# An antibody against a small Chloroflexota protein: design review

## The target and its site

The target is a cytoplasmic protein from an unclassified member of the Chloroflexota, and the sequence shown may be only one domain of it.

Target sequence: MSLGVCTIQLRLPENHSLKDKRKVLKSVIARVRNKYNVAIAELDDQDLWQLATLGVACLSNDAQQVDKVLSKVVDFIAESRLDAEILDYHIEIMPFP

The binding site is mixed. One side is a helix edge formed by Val74, Asp75, Ala78 and Glu79. Through the middle run strand residues Gln9, Arg11, Leu51 and Glu85 to Tyr89. Loops complete it: Pro13 to His16, Leu48 to Gln50, and Arg81 to Ala84. Greasy patches therefore sit close to charged groups, with several acids among them.

The binder is an antibody Fv, one heavy-chain and one light-chain variable domain, numbered sequentially along each chain.

Starting design: VH: QVQLQESGAELVRPGASVKLSCKASGYTINYQAMNWVKQRPGQGLEWIGNIKPATDDTNYNQKFKDKATLTVDKSSNTAYIQLSSPTSEDSAVYYCTRYGKNAYYWGQGTTLTVSA VL: DIQLTQSPALMSASPGEKVTMTCSASSSVLAVYWYQQKPRSSPKPWIYLTSNLTSGVPARFSGSGSGTSYSLTISSMEAEDAATYYCQQFFSYPFTFGGGTKLELK

Structure prediction before any mutation:
């Protein structure tokens, strides 16, 4: 079993408040959950409404499958017309248990 | 380790189009926007624009919209800036830079000299 | 466009002196980033998100501010701190830099 985790750092250029941030992130999270079998959540709760960090997790018997799924999630976010831009990301794959 | 290796110094005549390169190592150019910054001798820093590699979408500083064209070749892991119709005002150091881990990684800069 | 105005443009400090330089924004920004640049070198990330030191930056450096008013402080000047310092915002296109503060030893 392989566990993949991905952190995705986002810039939210059209946000003017924490309310705007919450709305954009809720949309991104919902769309990813609808398309991919992953766990996804915001990892921090900073008062910087133009920045966010998402965490994504995936389990599979195959480390290549884990990498493919997480890479597709990053592609989906990067190619979407959501009000979010990728600043950085990191994928880490490890044995599980 | 992330590194951005820029092309060597260029000397061009006014009007002769020029293309500067920025080759990435330590990561693959696929998602993080690549930014370009201009610094004239003895002057400050000006953001030219960026390109998002996943979509080829660009954002230009309006000042450079008709001057600069940003592209990425993912197969060579290289970003490019093309400057049209250079004048002496385009003589500067050009940096590529990308954001990551709460910092910008910078290339070493390419000096462009446009001869009078 | 958000203008960042750095002050002073040029300053000198002796070893051990406290140094403070400022960055004023023409309209409110969420945070600023600071860079150190020495001659013939690219700018180096120095302070991110107003107050966080980049890895390897000496603890004598600090940043503060909010809204339109930001500052970089060196608690005790060292010879190696002589450089030009730039502030930057990247929350509103076009991204903009301040004009720089050149800090000289002595």
């Amino acid at each position: 079993m392989s566990l993949g985790v991905c952190t995705i750092q986002l810039r939210l250029p059209e946000n003017h408040s924490l309310k705007d941030k919450r709305k954009v992130l809720k949309s991104v999270i919902a769309r990813v959950r609808n398309k991919y079998n992953v766990a996804i959540a915001e990892l921090d709760d900073q008062d910087l409404w133009q920045l966010a960090t998402l965490g994504v997790a995936c389990l599979s018997n195959d480390a290549q499958q884990v990498d493919k799924v997480l890479s597709k999630v990053v592609d989906f976010i990067a190619e979407s017309r959501l009000d979010a831009e990728i600043l950085d990301y990191h994928i880490e794959i490890m044995p599980f248990p | 380790q992330v590194q951005l290796q820029e092309s060597g110094a260029e000397l061009v005549r006014p009007g002769a189009s020029v293309k500067l390169s920025c080759k990435a190592s330590g990561y693959t150019i696929n998602y993080q926007a690549m930014n370009w910054v201009k610094q004239r001798p003895g002057q400050g820093l000006e953001w030219i624009g960026n390109i998002k590699p996943a979509t080829d979408d660009t954002n230009y500083n309006q000042k450079f919209k008709d001057k600069a064209t940003l592209t990425v070749d993912k197969s060579s892991n290289t970003a490019y800036i093309q400057l049209s119709s250079p004048t002496s005002e385009d003589s500067a150091v050009y940096y590529c830079t990308r954001y990551g881990k709460n910092a910008y990684y910078w290339g070493q800069g390419t000096t462009l000299t446009v001869s009078a | 466009d958000i203008q960042l105005t750095q002050s002073p443009a040029l300053m000198s400090a002796s070893p051990g002196e406290k140094v403070t330089m400022t960055c004023s924004a023409s309209s409110s920004v969420l945070a600023v980033y600071w860079y150190q640049q020495k001659p013939r070198s690219s700018p180096k990330p120095w302070i991110y998100l107003t107050s966080n030191l980049t890895s390897g930056v000496p603890a004598r450096f600090s940043g503060s501010g909010s809204g339109t008013s930001y500052s970089l402080t060196i608690s005790s000047m060292e010879a190696e701190d002589a450089a030009t310092y730039y502030c930057q915002q990247f929350f509103s296109y076009p991204f903009t830099f301040g004009g720089g503060t050149k800090l000289e030893l002595k």

In the starting model, the heavy chain covered the helix and the strand from Glu85 to Tyr89, while the light chain covered Arg11 and the Leu48 to Leu51 stretch. Structures and binding effects alike come from a prediction model, not from laboratory measurement. Each variant below was built on the best design so far and compared with it.

## The helix edge and the neighboring strand

The first variant carried heavy-chain Asn30Gly/Tyr31His, both in CDR-H1. Asn30 made only slight contact with target Tyr89. Tyr31 lay against Val74, Asp75, Ala78 and Tyr89 and hydrogen bonded to Asp75. Predicted affinity increased, and this variant became the best design so far. His31 kept the Asp75 bond and the contacts with Val74, Ala78 and Tyr89, and added Ile86. A likely reason is that histidine offers a smaller aromatic ring that can still bond to an acid.

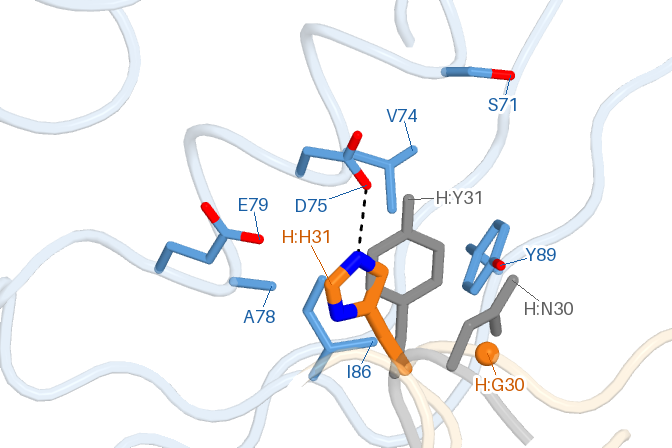
Heavy-chain Tyr31His and Asn30Gly near target Val74, Asp75, Ala78 and Tyr89, with the old side chains in gray, the new ones in orange and the target's residues in blue. Each close-up shows one of several predicted models, with close polar atoms joined by dashes; the text counts only contacts that most of the models share.

Next came heavy-chain Thr55Pro in CDR-H2 with light-chain Phe90Glu in CDR-L3. Thr55 had touched Glu79 lightly, and Phe90 had rested on Leu87. Predicted affinity decreased sharply, so the substitutions were dropped. Neither new residue could be placed with confidence, so the contacts cannot explain the loss.

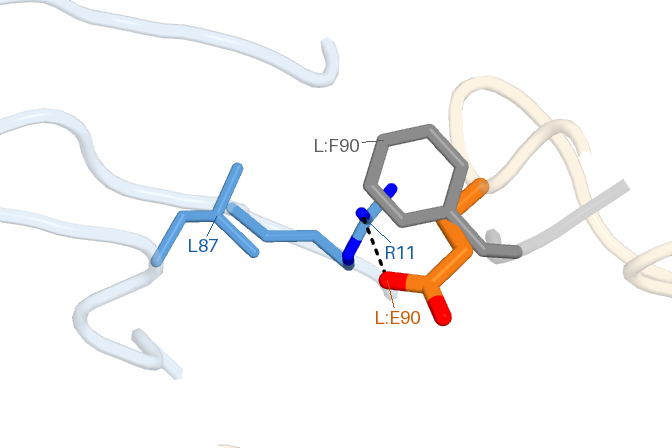
Light-chain Phe90Glu beside target Arg11 and Leu87.

Heavy-chain His31Tyr/Gln32Ala followed. His31 held the helix contacts just described, while Gln32 hydrogen bonded to Asp88 and lay against Asp88 and Tyr89. The variant had lower predicted affinity and was not kept. Tyr31 recovered its original contacts, but Ala32 reached only Leu87. On the light chain, the Phe91 backbone bond to Arg11 and the Tyr93 bond to Glu85 also disappeared. Part of the loss may reflect alanine's inability to replace glutamine's polar contacts.

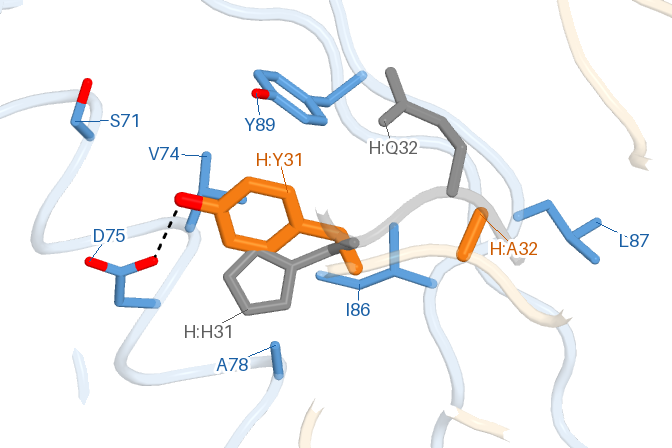
Heavy-chain His31Tyr and Gln32Ala near target Val74, Asp75, Leu87 and Tyr89.

## The Leu48 to Gln50 loop

Light-chain Leu30Ile/Phe90Tyr paired a CDR-L1 substitution with one in CDR-L3. Leu30 sat against Leu48, Trp49 and Gln50; Phe90 sat against Leu87. Predicted affinity was essentially unchanged, and the best design so far stayed in place. Ile30 contacted Trp49, Gln50 and Leu51, while Tyr90 moved to Arg11, adding a bond from its own backbone. The pose also shifted, costing heavy-chain Gln32 its Asp88 contacts and giving His31 a bond to Tyr89. The even result is plausible because each substitution kept much of the original character, greasy in one case and aromatic in the other.

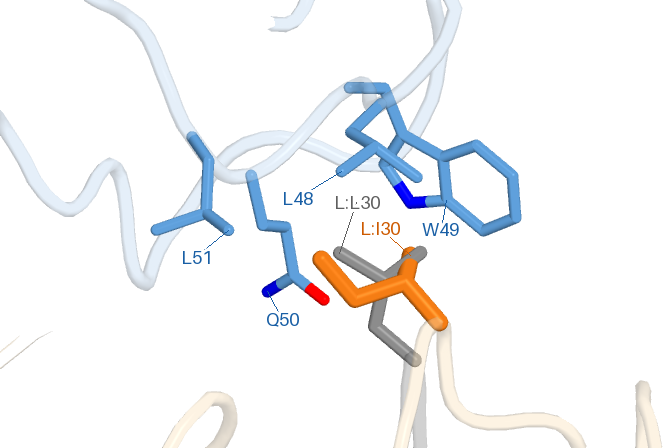
Light-chain Leu30Ile near target Leu48, Trp49, Gln50 and Leu51.

The next variant joined heavy-chain Lys101Leu, in CDR-H3, to light-chain Leu30Asp. Lys101 had only light contact with Gln9 and Asp88, and Leu30 still lay on Leu48, Trp49 and Gln50. Here predicted affinity increased, and both substitutions were carried forward. Leu101 settled against Gln9. Asp30 stayed close to Leu48 and Gln50, and its side chain hydrogen bonded to the backbone of Trp49 and Gln50. In a shifted pose, heavy-chain His31 bonded to Tyr89, Asn50 to Glu85, and the Lys52 side chain to the backbone of Leu82, while Gln32 lost its Asp88 contacts. Aspartate's ability to bond with exposed backbone, which leucine lacks, may have helped, though the two substitutions were not separated.

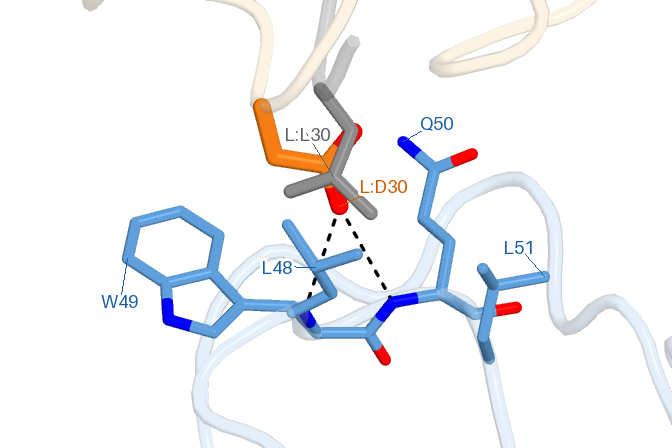
Light-chain Leu30Asp near target Leu48, Trp49, Gln50 and Leu51.

Heavy-chain Gly100Leu was then combined with light-chain Asp30Tyr. Gly100 only brushed Arg11 and Leu87, whereas Asp30 held the backbone bonds to Trp49 and Gln50. Predicted affinity fell by a large margin, and the variant was set aside. Tyr30 still contacted Trp49 and Gln50 but made neither bond, and Leu100 gained only a light contact with Asp88. The pose shifted, and the bonds from His31 to Tyr89, Asn50 to Glu85 and Lys52 to Leu82 were lost. Added bulk at both positions may have disturbed the fit.

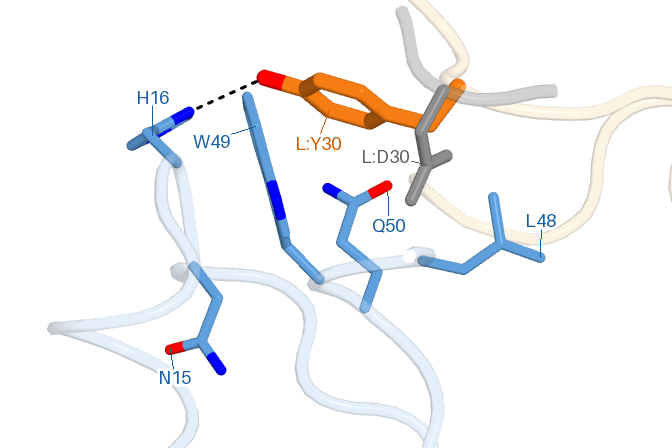
Light-chain Asp30Tyr near target His16, Leu48, Trp49 and Gln50.

## Heavy-chain CDR-H2 between helix and strand

Heavy-chain Lys52Glu was paired with light-chain Phe90Pro. The Lys52 side chain bonded to the backbone of Leu82 and Ala84, close to Glu85, and Phe90 lay against Arg11. The result was a large drop in predicted affinity, so Lys52 and Phe90 remained. Glu52 had only a slight contact with Ala78, and Pro90 only a slight one with Arg11. The pose moved, and Asn50 lost its bond to Glu85. Reversing the charge at position 52 in an acidic neighborhood is a probable contributor.

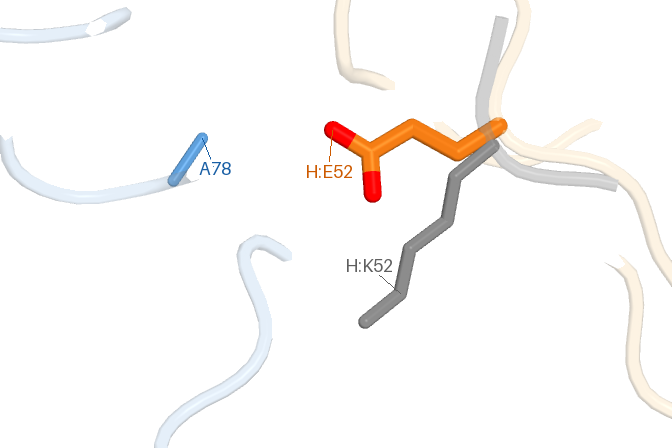
Heavy-chain Lys52Glu near target Ala78, with the old binder laid onto the new pose.

The following variant held heavy-chain His31Asn/Ala54Gly. His31 contacted Val74, Ala78 and Tyr89 and bonded to Asp75 and Tyr89; Ala54 rested on Ala78 and Glu79. Predicted affinity decreased greatly, and neither substitution was retained. Asn31 kept Ala78 and the Tyr89 contacts but lost Val74 and Asp75, while Gly54 made only faint contact with the helix. Both new side chains are smaller, which probably left the helix less well covered.

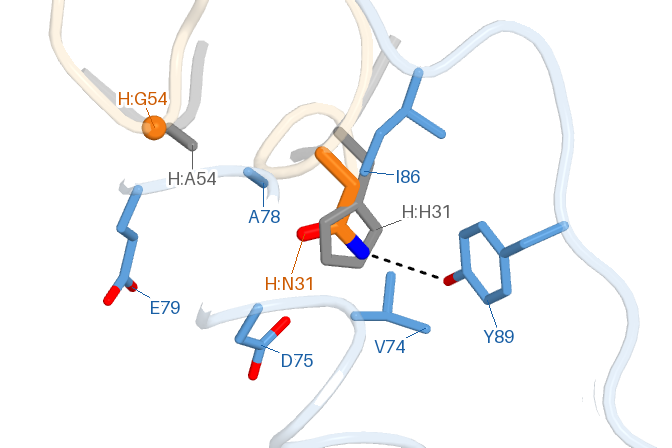
Heavy-chain His31Asn and Ala54Gly near target Val74, Asp75, Ala78, Glu79 and Tyr89.

Heavy-chain Ala54Gly/Thr55Tyr altered two adjacent residues. Ala54 touched Ala78 and Glu79, and Thr55 touched Glu79. Once more the predicted affinity was far lower, and the best design so far was unchanged. Tyr55 actually gained contacts: it lay against Ala78 and Glu79, and its side chain bonded to their backbone. Gly54 had no lasting contact, however, and the shifted pose lost the bonds from His31 to Tyr89, Asn50 to Glu85 and Lys52 to Leu82. The large tyrosine may have gained its own contacts at the expense of its neighbors'.

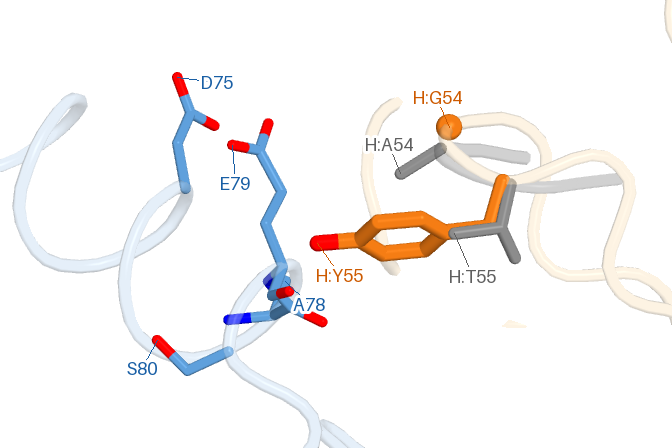
Heavy-chain Thr55Tyr and Ala54Gly near target Asp75, Ala78 and Glu79, with the old binder laid onto the new pose.

## The light-chain loops and the center of the site

Light-chain Asp30Leu/Tyr93Gly changed CDR-L1 and CDR-L3 together. Asp30 bonded to the backbone of Trp49 and Gln50. Tyr93 lay on Pro13 and Glu14, bonded to Glu14 through its backbone, and also bonded to Glu85. Predicted affinity decreased, and the variant was not adopted. Leu30 kept contact with Trp49 and Gln50 but not the bonds, and Gly93 had no steady contact. Losing tyrosine's broad, polar-tipped side chain may have mattered, as may losing the aspartate.

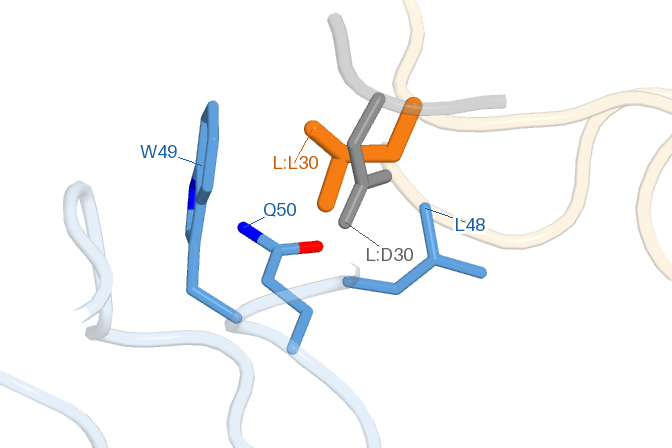
Light-chain Asp30Leu near target Leu48, Trp49 and Gln50.

In CDR-H1, heavy-chain His31Gln/Ala33Val came next. His31 held its contacts with Val74, Ala78, Asp75 and Tyr89, while Ala33 grazed Glu85 and Ile86. This variant was predicted to bind less well, so both original residues stayed. Gln31 preserved the Asp75 bond and touched Tyr89 but lost Val74 and Ala78. Val33 lay against Glu85, and Lys52 lost its bond to the Leu82 backbone. Glutamine has no aromatic ring, a plausible reason for the poorer helix contact.

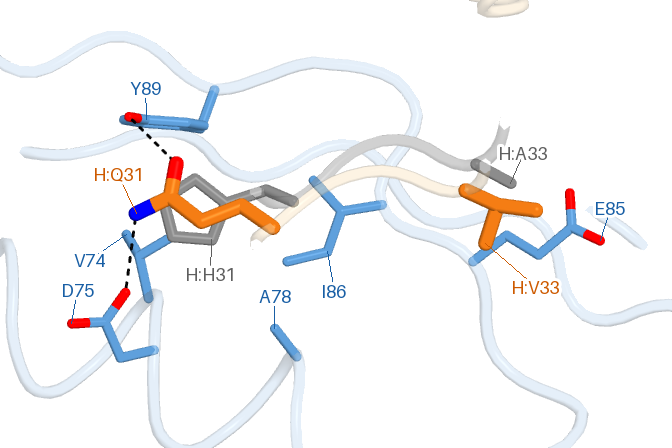
Heavy-chain His31Gln and Ala33Val near target Val74, Asp75, Ala78, Glu85 and Tyr89.

Light-chain Leu49Gly/Phe95Leu affected CDR-L2 and CDR-L3. Leu49 covered Leu51, and Phe95 covered Pro13 and Glu85. A large decrease in predicted affinity followed, and the variant was discarded. Gly49 barely met Leu48 and Leu95 barely met Arg11. Phe90 and Tyr93 gained bonds to Arg11, but heavy-chain Asn50 and Lys52 lost theirs to Glu85, Leu82 and Ala84. The reduced greasy surface of both new residues is a reasonable explanation.

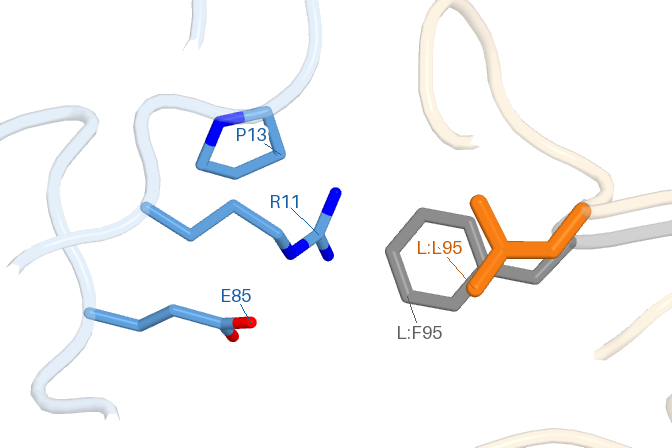
Light-chain Phe95Leu near target Arg11, Pro13 and Glu85.

Light-chain Phe91Gln/Ser92Asp involved adjacent CDR-L3 residues. Phe91 paired backbone to backbone with Glu14 and lay on His16 and Trp49; Ser92 bonded to Glu14 and His16. Predicted affinity increased, making this the best design so far. Gln91 kept the backbone pairing and the His16 contact, and its side chain added bonds to Gln50 and to the backbone of Asn15. Asp92 kept the His16 bond but sat near Glu14, an acid beside an acid. Glutamine's polar side chain seems suited to this polar loop; the contribution of Asp92 is less clear.

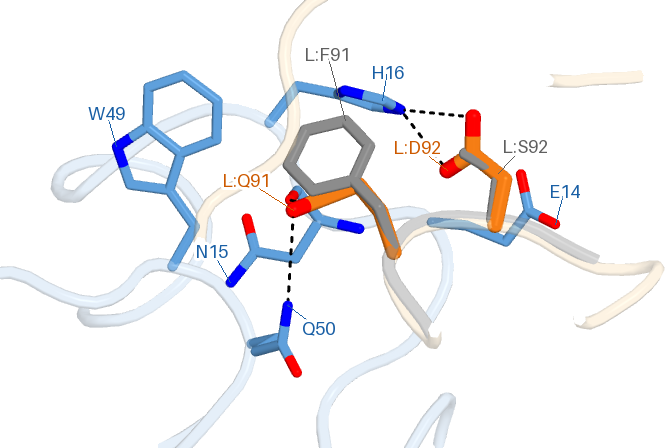
Light-chain Phe91Gln and Ser92Asp near target Glu14, Asn15, His16 and Gln50.

## Heavy-chain position 33 and the Glu85 neighborhood

Heavy-chain Ala33Glu/Leu101Gly replaced a residue in CDR-H1 and another in CDR-H3. Ala33 only skimmed Glu85 and Ile86, and Leu101 lay on Gln9 and Leu51. Predicted affinity decreased, leaving the best design so far as it was. Glu33 pressed against Glu85, and Gly101 retained only traces of contact with Gln9 and Asp88. Light-chain Tyr33 also lost its bond to Arg11. Like charges brought together at Glu85 probably contributed, as may the missing leucine.

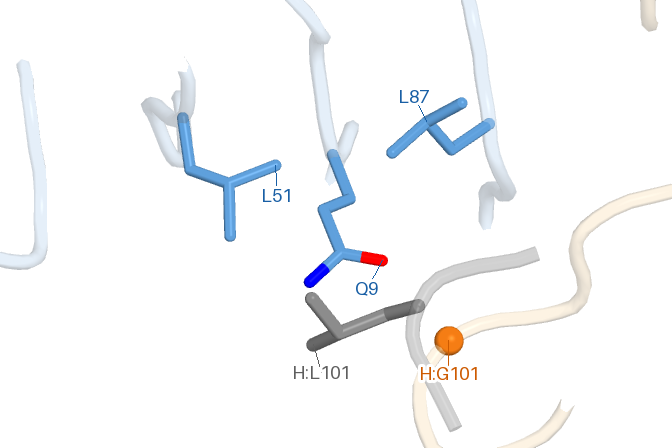
Heavy-chain Leu101Gly near target Gln9, Leu51 and Leu87.

Heavy-chain Ala33Glu appeared again, now with Lys52His. Ala33 was still a light neighbor of Glu85, while Lys52 lay on Glu85 and its side chain bonded to the Ala84 backbone. The predicted loss of affinity was large, and the variant went no further. Glu33 again crowded Glu85, and His52 turned to Ala78, touching it and bonding to its backbone. Asn50 lost its Glu85 bond. Adding an acid while removing lysine's positive charge would be expected to suit Glu85 poorly.

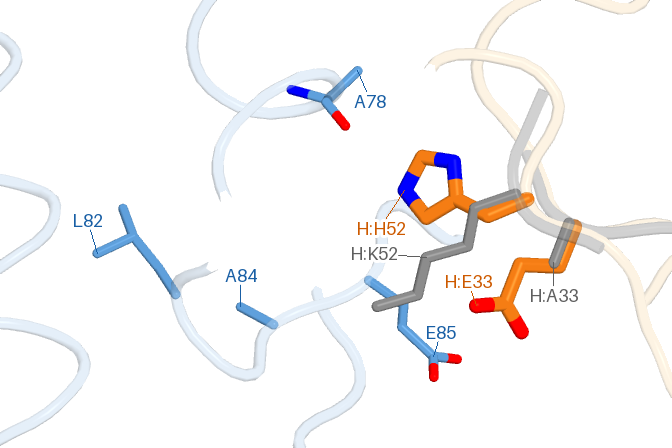
Heavy-chain Lys52His and Ala33Glu near target Ala78, Leu82, Ala84 and Glu85.

Heavy-chain Ala33Glu/Thr55Val left Lys52 in place. Thr55 lay against Glu79, and Ala33 had its usual slight contacts. Predicted affinity was lower, and the substitutions were not carried forward. Val55 touched Glu79 and Arg81 and bonded to Arg81 through its backbone, yet Glu33 again lay beside Glu85 and light-chain Tyr33 lost Arg11. The acid pair is the likelier problem, since position 55 gained contacts.

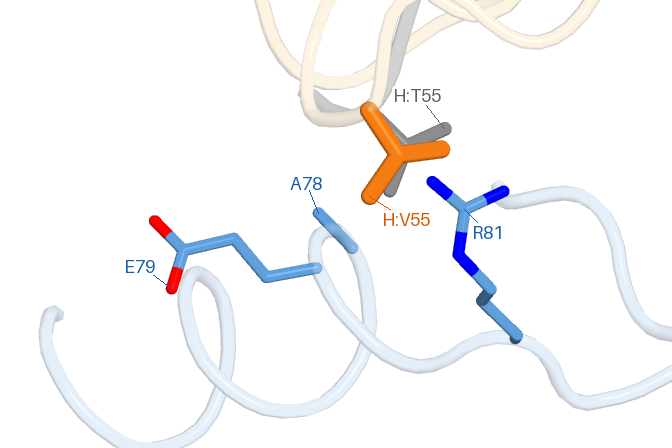
Heavy-chain Thr55Val near target Ala78, Glu79 and Arg81.

Heavy-chain Ala33Glu/Gly100Thr combined the same acid with a CDR-H3 substitution. Gly100 lightly touched Arg11 and Leu87, and Ala33 lightly touched Glu85 and Ile86. Predicted affinity decreased, and the best design so far stood. Thr100 contacted Asp88, while Glu33 sat against Glu85. Contacts from Gln32 to Leu87 and Lys52 to Glu85 vanished, as did light-chain Tyr33's bond to Arg11. Repulsion between the acids again offers a plausible partial cause.

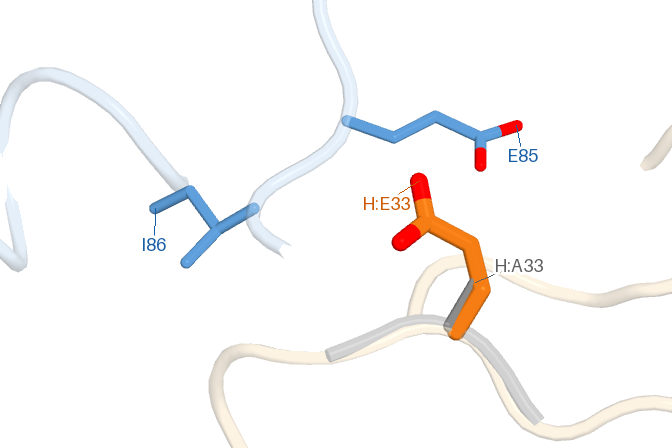
Heavy-chain Ala33Glu near target Glu85 and Ile86.

## The best design overall

The best design overall was the variant that introduced light-chain Phe91Gln/Ser92Asp. It also carried heavy-chain Asn30Gly, Tyr31His and Lys101Leu, and light-chain Leu30Asp. Its predicted affinity was far higher than that of the starting design, and its modelled interface was confident.

Final design: VH: QVQLQESGAELVRPGASVKLSCKASGYTIGHQAMNWVKQRPGQGLEWIGNIKPATDDTNYNQKFKDKATLTVDKSSNTAYIQLSSPTSEDSAVYYCTRYGLNAYYWGQGTTLTVSA VL: DIQLTQSPALMSASPGEKVTMTCSASSSVDAVYWYQQKPRSSPKPWIYLTSNLTSGVPARFSGSGSGTSYSLTISSMEAEDAATYYCQQFQDYPFTFGGGTKLELK

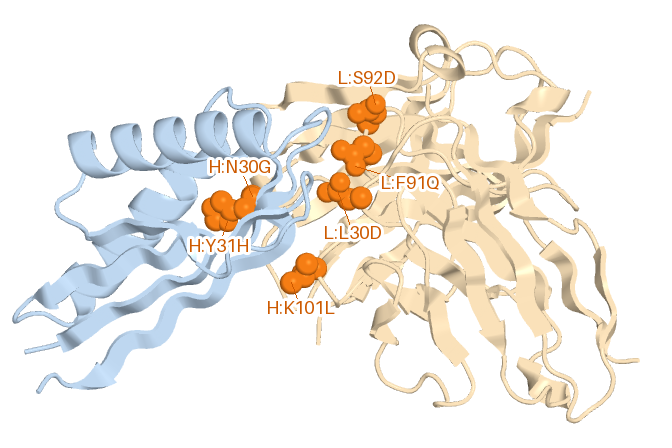
The whole final complex, with the target in pale blue, the binder in pale orange and the side chains that differ from the start as orange spheres.

## What this target wants from a binder

Along the helix edge, the predictions favor histidine at heavy-chain position 31, where it meets Val74, Ala78, Asp75 and Tyr89. Tyrosine, asparagine and glutamine there all appeared in weaker variants, though always with a second substitution. Small residues suit the adjoining CDR-H2 positions: Ala54 and Thr55 outlasted every replacement, again only in paired tests.

Around Glu85, the predictions favor a positive charge at heavy-chain position 52 and a small, neutral residue at 33. Glutamate at 33 appeared only in losing variants, each with a different partner, which makes it the most consistent warning here. Glycine at 100 also seems best left alone, and leucine at 101 offers useful greasy contact with Gln9 and Leu51.

On the light chain, aspartate at position 30 is favored for its bonds to the backbone of Trp49 and Gln50. Greasy or aromatic residues still touched that loop, but without those bonds. Leu49, Phe95 and Tyr93 appear worth keeping for their contacts with Leu51, Pro13, Glu14 and Glu85. Position 90 seems to need an aromatic residue near Arg11: tyrosine was tolerated, whereas glutamate and proline came with large losses. Glutamine at 91 suits the polar loop from Glu14 to His16, while aspartate at 92 remains an open question because of its closeness to Glu14.

In short, the predictions favor compact contacts on the helix, positive charge near Glu85, and polar side chains facing exposed loop backbone. They disfavor added acids beside Glu85, bulk in tight heavy-chain positions, and the loss of greasy side chains at the center. Since most substitutions were tested in pairs, single-substitution versions would show which of these lessons hold independently.